# Tuning a nanobody against a DUF5666 domain-containing protein

The starting design is a nanobody (VHH) modelled with all three of its binding loops, or CDRs, against a DUF5666 domain-containing protein from Bacteroidota. All structures here are computed, and designs are ranked by prediction rather than by measured affinity.

The target, possibly one domain of the full protein: MKKYLILLVVALFFTAAKAFDKGEWTGFISDDKCGAKGNNKGHAACAKDCVKKGAKIVFVSGGKVYAIKDTKKAENFVGEEVTVSGSITDGVLEITKLVKKSE

The starting binder: QLQLQESGPGLVKPSETLSLTCTVSGGSSSISGYYWSWIRQPPGKGLEWIGHILGSEITNYNPSLENRVTISVDTSKNQFSLKLSSVTAADTAVYYCARDVTGDDDPGDFDYRGQGTLVTVSS

Backbone model:
């Protein structure tokens, strides 16, 4: 009978699992119609109007557009530049803290 | 350079489901942060926007098709997909996948578009 060392292959399966990105980002609360153009105060009125008409609230940062998992923290900041703390997974931002950016 | 490539069956029977996949590769090939769209062009007609997905959560569909359309994303494969159910001959078209940075439905403003794939609906 051959004696085998049971090799516990703890292969760290680095599956192509979605990275859990915790961080802090500065950008604009905007709408999903304006997309990346909602990146300045000039679009604030359009963003507010679009959201009032049913557009989805999004976060625009670094030329990219992120859906927001729970928009409750963001809904009063449409058109505003903010700093958000939280995580981005598969293009979806989950906000843990939101602060209006001071100039 | 970012590349988008459509794949799927070129022939679909009436009443069945048309299923296409777009593979995103090259350049800055991340799915995250962009609108991923399906458009089509029936023979001899203009481009028609089918719908898009932003991230994995926000979908918008052409109201004329919305009851039959599902768009989904698989970020682990850098792919997004179209399913169009209950097809008829009217669904025969060249289908394109595309990327955009805005959520409007103008099919002429995409920053990247695939080569297109012909799907014929025939018994």
């Amino acid at each position: 009978m051959k004696k085998y060392l049971i090799l516990l292959v703890v292969a760290l399966f680095f599956t192509a699992a979605k990275a859990f990105d915790k961080g802090e980002w500065t950008g604009f609360i905007s709408d999903d119609k304006c997309g990346a153009k909602g990146n300045n105060k000039g679009h604030a009125a359009c963003a507010k109007d679009c959201v009032k008409k049913g557009a989805k609230i999004v976060f625009v940062s670094g030329g990219k557009v992120y859906a927001i998992k729970d928009t409750k923290k963001a809904e009063n900041f449409v058109g505003e530049e903010v700093t958000v703390s939280g995580s981005i997974t598969d293009g979806v931002l989950e906000i843990t803290k939101l602060v209006k950016k001071s100039e | 350079q970012l590349q988008l490539q459509e794949s799927g069956p070129g022939l679909v029977k009436p009443s069945e489901t048309l299923s296409l996949t777009c593979t995103v590769s090259g350049g800055s090939s991340s799915i995250s942060g962009y609108y991923w769209s399906w458009i089509r062009q029936p023979p001899g007609k203009g481009l028609e926007w089918i719908g898009h997905i932003l991230g994995s959560e926000i979908t918008n569909y052409n109201p004329s098709l919305e009851n039959r359309v599902t768009i989904s994303v698989d970020t682990s494969k850098n792919q997004f997909s179209l399913k169009l159910s209950s097809v008829t001959a009217a669904d025969t078209a060249v289908y394109y996948c595309a990327r955009d940075v805005t959520g409007d439905d103008d099919p002429g403003d995409f920053d990247y578009r695939g080569q297109g794939t012909l799907v014929t609906v025939s018994s």

Residues are numbered sequentially along each chain, not by an antibody scheme.

In CDR1, the binder's G33 makes a backbone-to-backbone hydrogen bond with V65 on a target strand, while binder Y34 rests against target K64. Binder Y35 lies against target G35 and V65 and hydrogen-bonds to the backbone of target D32, and binder S32 bonds to the backbone of target G91.

In CDR2, the binder's L54 sits against target V65, its E57 against target V92, and its I58 against target D32, K56 and A67. Binder N60 hydrogen-bonds to target D32, while binder S56 and the framework residue T75 both bond to target D90.

CDR3 follows a target loop. The binder's V101 and G103 pair backbone to backbone with target A36 and K33, respectively, and between them T102 leans on target C34 and K37.

Each trial makes one or more swaps in the template, meaning the best binder so far.

## Trial 1: L54R

The CDR2 swap L54R ranks far worse than the template. Leucine offers a nonpolar surface to target V65, whereas the arginine variant cannot be placed on the target with confidence. A long, charged side chain is probably a poor partner for this valine, so L54 stays.

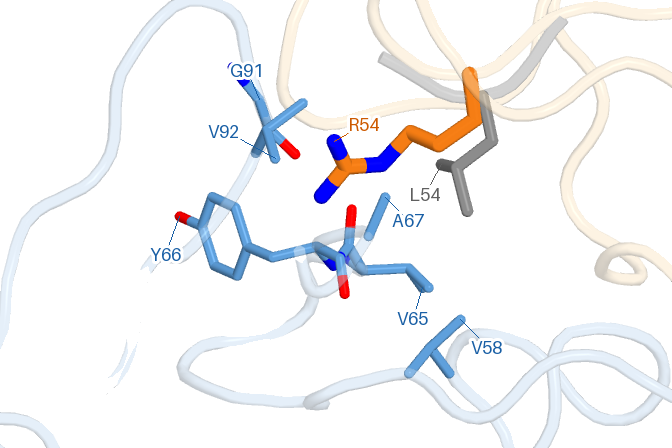
L54R laid onto the earlier design's pose, with the old side chain gray, the new one orange, and target residues including V58, V65 and A67 blue. Only one of the repeated predictions is pictured each time, with dashes for its possible hydrogen bonds; only those that persist from model to model count as bonds in the text.

## Trial 2: S32K + S56N

Together, S32K + S56N underperform the template by a wide margin in silico and are dropped. The serines, in CDR1 and CDR2, hydrogen-bond to the backbone of the target loop at G91 and D90. With the larger residues, no reliable binding arrangement emerges. This loop may need small neighbors, though either swap could be responsible.

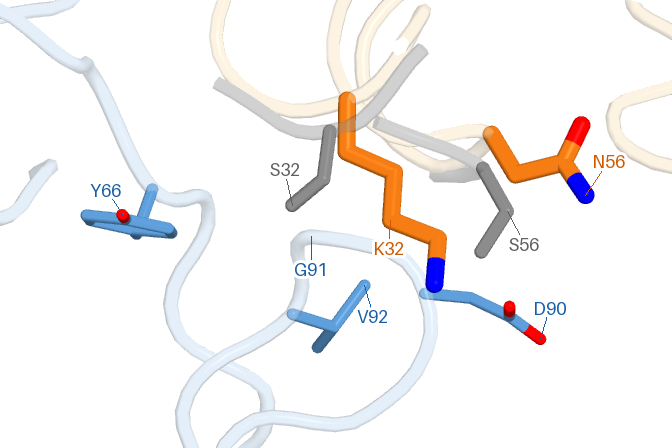
S32K + S56N beside target Y66, D90, G91 and V92.

## Trial 3: L54F

With L54F, the design ranks far worse, and the template is unchanged. Phenylalanine is nonpolar like the leucine that meets target V65, yet the modelled complex becomes uncertain. Taken with L54R, this suggests that size and shape matter here: both replacements are larger than leucine and may not fit its space.

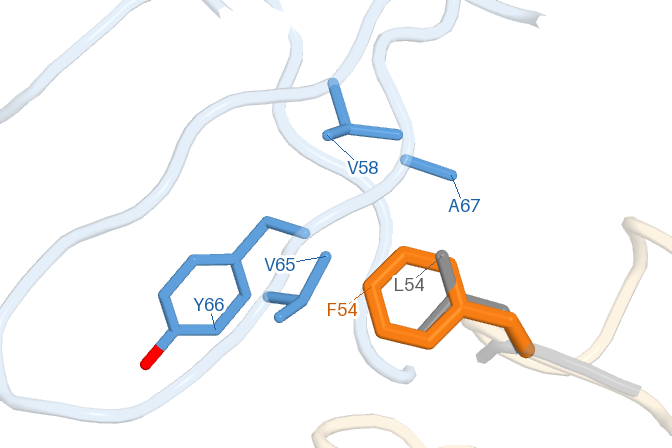
L54F laid onto the earlier design's pose, near target V58, V65, Y66 and A67.

## Trial 4: G103E

In CDR3, G103E underperforms heavily in silico and is discarded. The backbone hydrogen bond to target K33 disappears, and glutamate only grazes target K33, C34 and K37. The effect spreads: binder V101 loses both its hydrogen bond and its packing with target A36, and binder T102 comes away from target K37. Glycine has no side chain and can adopt backbone angles that other residues resist, which may be what lets these loops lie together.

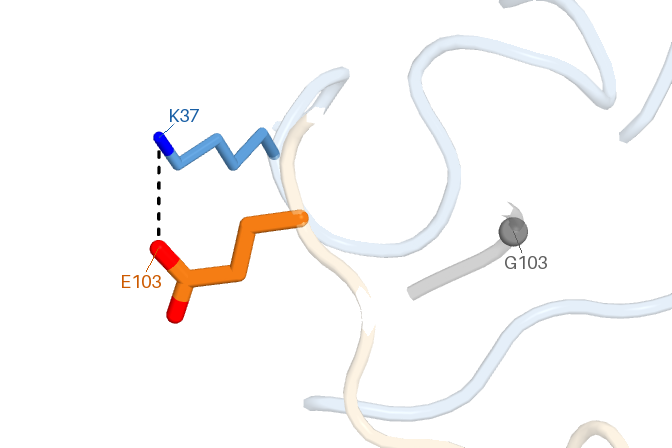
G103E near target K37, with the old binder laid onto the new pose.

## Trial 5: E57V

The CDR2 swap E57V ranks about level with the template. Valine lies against target V92 just as glutamate does, suggesting that this contact needs a hydrocarbon surface more than a charge. With no clear gain, the template keeps E57.

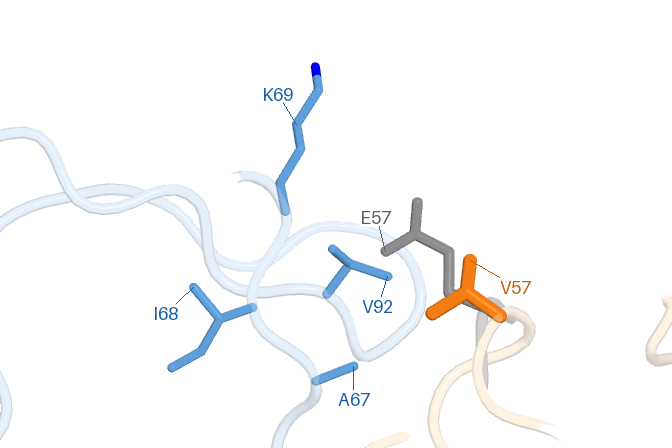
E57V with target A67, I68, K69 and V92.

## Trial 6: G103N

G103N ranks worse than the template and is set aside. Asparagine brushes target K33 without making glycine's backbone bond. Once again, binder V101 loses its hold on target A36, as does binder T102 on target K37. Since a neutral residue causes the same losses as glutamate, charge alone is unlikely to explain them. Giving up glycine is the more plausible cause.

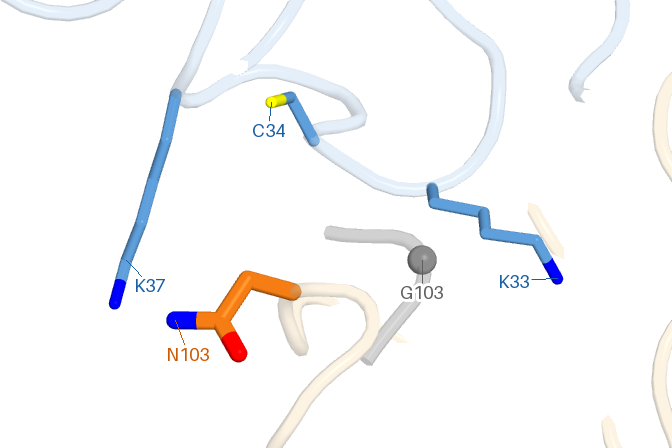
G103N near target K33, C34 and K37, with the old binder laid onto the new pose.

## Trial 7: G33F

The CDR1 swap G33F underperforms in silico, so glycine stays. Phenylalanine preserves the backbone bond to target V65 and adds packing against target K64, V65, Y66, I88 and G91. However, the binder's neighboring Y34 loses its contact with target K64. The new ring may displace a more useful interaction, a reminder that touching more of the target need not improve a design.

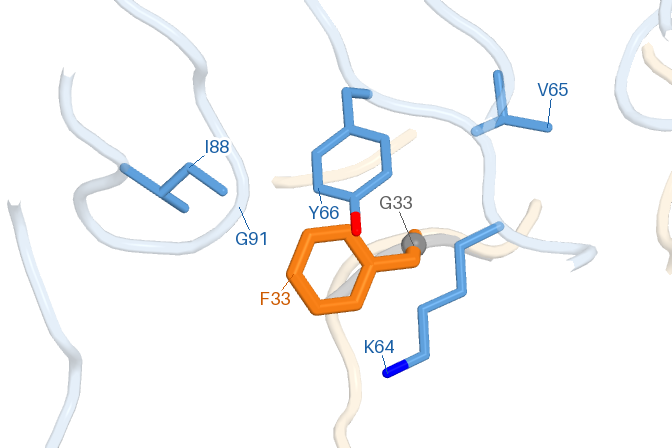
G33F among target K64, V65, Y66, I88 and G91.

## Trial 8: T102V + G103D

Combining T102V + G103D gives a far worse ranking, and neither is kept. In the template, these positions contact target C34 and K37 and bond to the backbone of target K33, but the variant has no dependable placement. Replacing glycine could be enough to explain this, judging by the earlier trials. The cost of trading threonine's hydroxyl for a methyl group cannot be separated out.

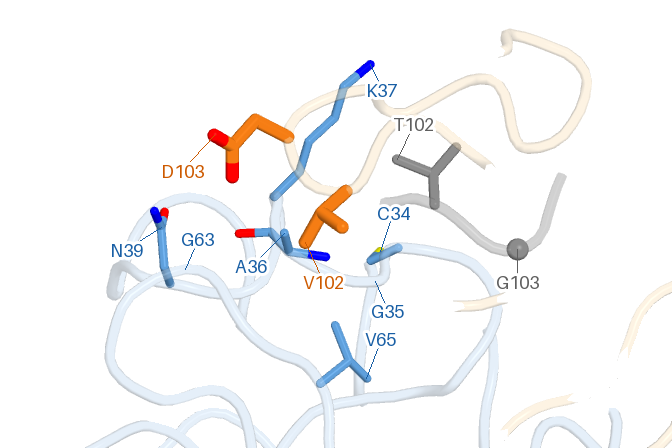
T102V + G103D laid onto the earlier design's pose, with target residues including C34, G35, A36 and K37.

## Trial 9: I58W + T102D

The pair I58W + T102D greatly underperforms the template in silico and is dropped. The original residues meet target D32, K56 and A67 from CDR2, and target C34 and K37 from CDR3. The variant's position is too uncertain to assign new contacts. Tryptophan may be too bulky, or aspartate may fail to reproduce threonine's fit despite the nearby lysine.

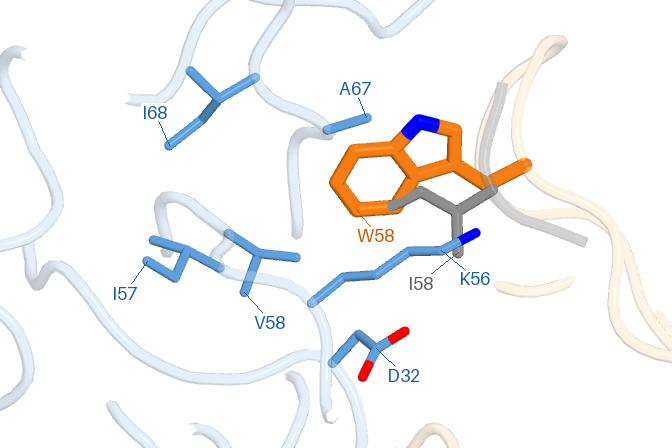
I58W with target residues including D32, K56, V58 and A67.

## Trial 10: I58D + T102M

I58D + T102M ranks far worse, leaving the template as it is. The same contacts are at stake, and again no trustworthy complex is predicted. Aspartate would remove isoleucine's nonpolar surface and put a negative charge near target D32, while methionine is longer than threonine. Neither position is changed alone, so the blame cannot be divided.

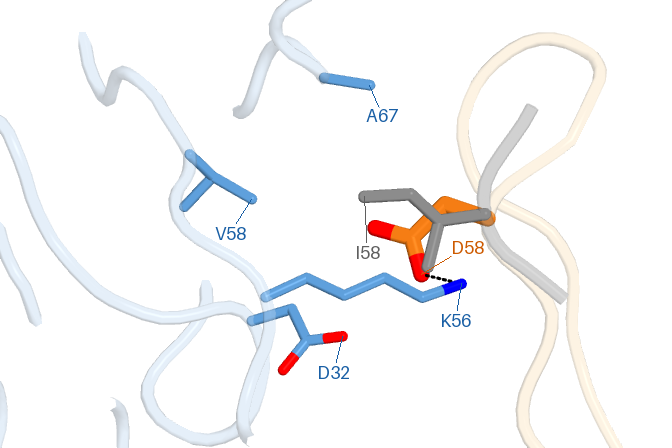
I58D beside target D32, K56, V58 and A67.

## Trial 11: S32F + G33N

With S32F + G33N in CDR1, the design underperforms severely in silico and is discarded. The template's small residues hydrogen-bond to the backbones of target G91 and V65, whereas the variant finds no convincing seat on the target. Every swap tried at these positions adds bulk, so crowding is a reasonable inference, although it does not single out either one.

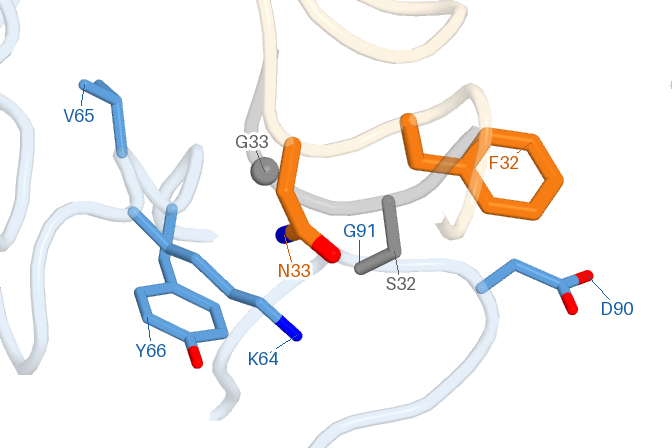
S32F + G33N near target K64, V65, Y66, D90 and G91.

## Trial 12: Y35W + G103S

The design carrying Y35W + G103S ranks far worse and is not adopted. Its predicted arrangement is unreliable, so only the old contacts offer clues. Tryptophan lacks tyrosine's hydroxyl and has a larger ring system, which could disturb the bond to target D32 and the fit against target G35 and V65. Serine, though small, removes the glycine that pairs with target K33. Either change might be enough.

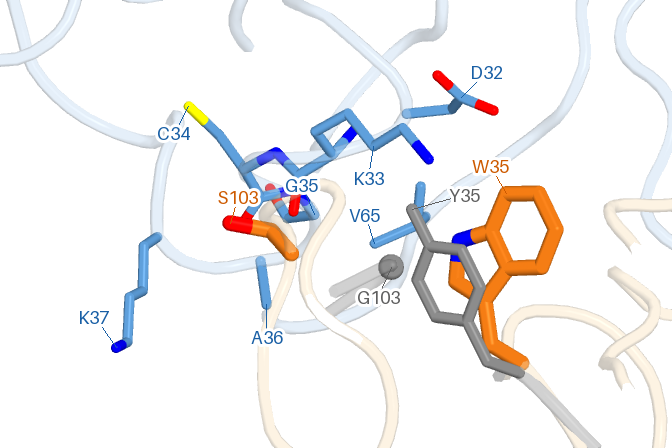
Y35W + G103S laid onto the earlier design's pose, with target D32 through K37 and V65.

## Trial 13: I31L + V101T

I31L + V101T outperforms the template in silico, and both swaps are carried forward. Binder position 31 has no consistent target contact before or after. At 101, threonine keeps the backbone bond to target A36 but loses valine's packing against it. Elsewhere, binder E57 gains a contact with target A67.

Threonine is branched like valine but more polar, so it may preserve the loop's shape while better suiting contact with water. Leucine could instead be adjusting CDR1 from within. Neither swap can take the credit alone.

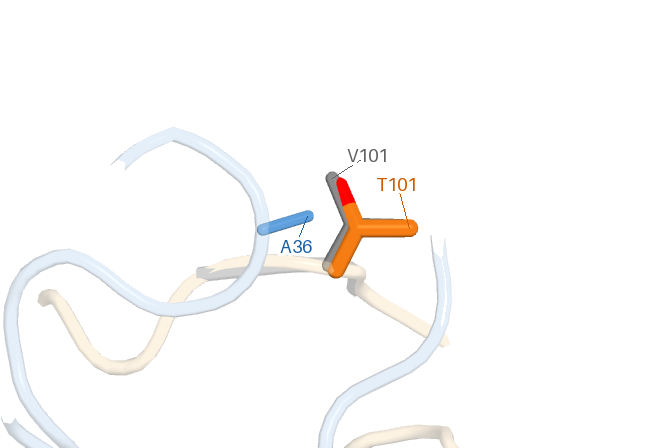
V101T beside target A36.

## Trial 14: D104G

Against the new template, D104G ranks worse, so aspartate stays. This CDR3 residue only skims target K33, and glycine makes no lasting contact at all. More telling, the adjacent binder G103 loses its backbone bond to target K33. Aspartate may help hold its neighbor in position, whereas consecutive glycines could leave the loop too flexible.

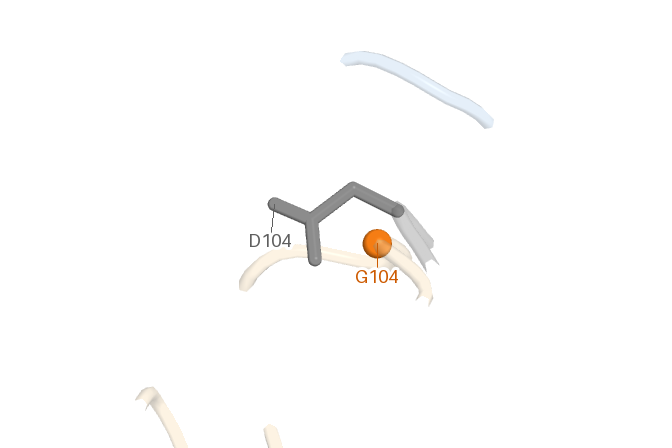
D104G, with no target residue close enough to be drawn.

## Trial 15: Y34Q

Y34Q underperforms by a large margin in silico and is dropped. Tyrosine rests against target K64, but glutamine makes only glancing contact with target G63, K64 and V65. Over in CDR3, binder T101 and G103 lose their backbone bonds to target A36 and K33. An aromatic ring suits the long hydrocarbon stem of lysine, and this contact may steady the whole binder. That reading also fits G33F, which loses the same contact.

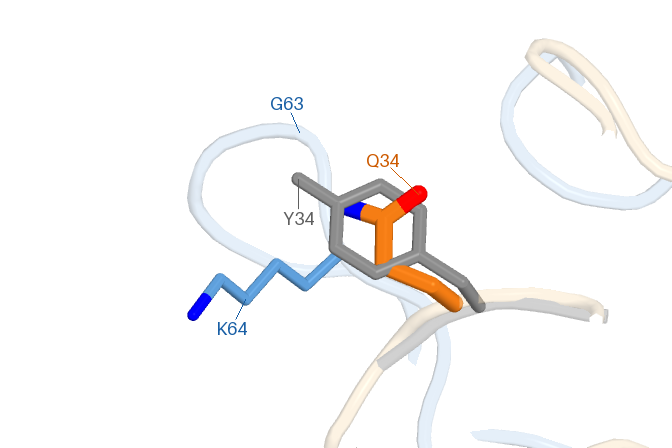
Y34Q next to target G63 and K64.

## Trial 16: E57V

Made on the template containing I31L + V101T, E57V ranks better and is carried forward. Valine keeps the contact with target V92 but not glutamate's contact with target A67, and binder I58 no longer lies against target D32. A nonpolar side chain is a natural partner for V92, but the contacts do not explain the gain. Since the same swap is neutral in trial 5, its benefit appears to depend on the rest of the binder.

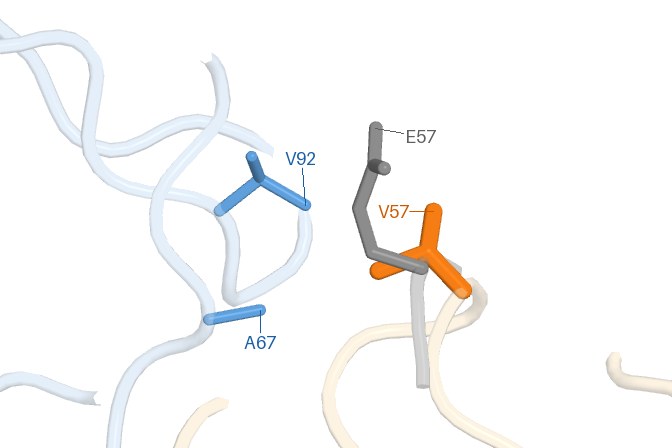
E57V with target A67 and V92.

## Trial 17: D100S

The CDR3 swap D100S outperforms the template in silico and is kept. Neither aspartate nor serine maintains contact with the target, so direct interactions offer no explanation. A smaller, uncharged residue might help the adjoining stretch of CDR3 settle against the target loop.

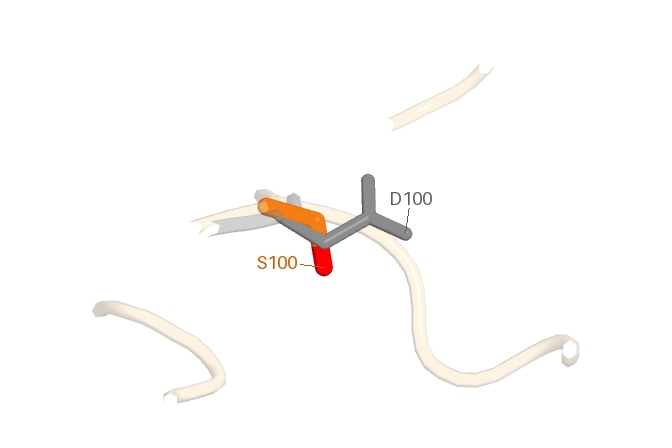
D100S, with no target residue near enough to be drawn.

## The final design and what this target wants

The best design carries I31L + E57V + D100S + V101T. It ranks far better than the starting design, and its interface is predicted with confidence.

Its sequence: QLQLQESGPGLVKPSETLSLTCTVSGGSSSLSGYYWSWIRQPPGKGLEWIGHILGSVITNYNPSLENRVTISVDTSKNQFSLKLSSVTAADTAVYYCARSTTGDDDPGDFDYRGQGTLVTVSS

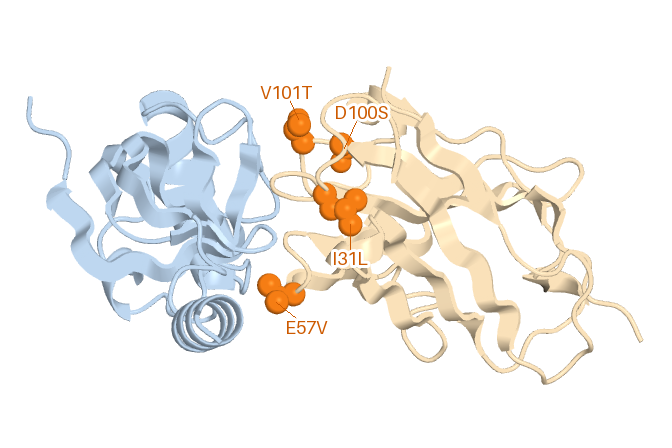
The whole final complex, with the target pale blue, the binder pale orange and the side chains that differ from the start as orange spheres.

The predictions favor a binder that comes close enough to hydrogen-bond with the target's backbone. Small residues appear to suit this: binder S32 at target G91, G33 at target V65, S56 at target D90 and G103 at target K33. The case for the glycines is strongest, because each is tested alone. In CDR3, binder T101 also bonds to target A36, T102 meets target K37, and D104 seems to support G103.

Around these bonds, the predictions favor well-fitted side chains: aromatic Y34 against target K64, leucine at 54 against target V65 and, in the final background, valine at 57 against target V92. Binder Y35 and I58 are also worth keeping, though the evidence comes only from paired swaps. The polar N60 and T75 retain their bonds to target D32 and D90 but are untested.

The changes to avoid, according to the predictions, are replacing the binder's contacting glycines, putting a larger residue at 54, removing the ring at 34 and introducing glycine at 104. The computed gains come from modest swaps that leave the main contacts in place, sometimes at positions with no steady target contact of their own.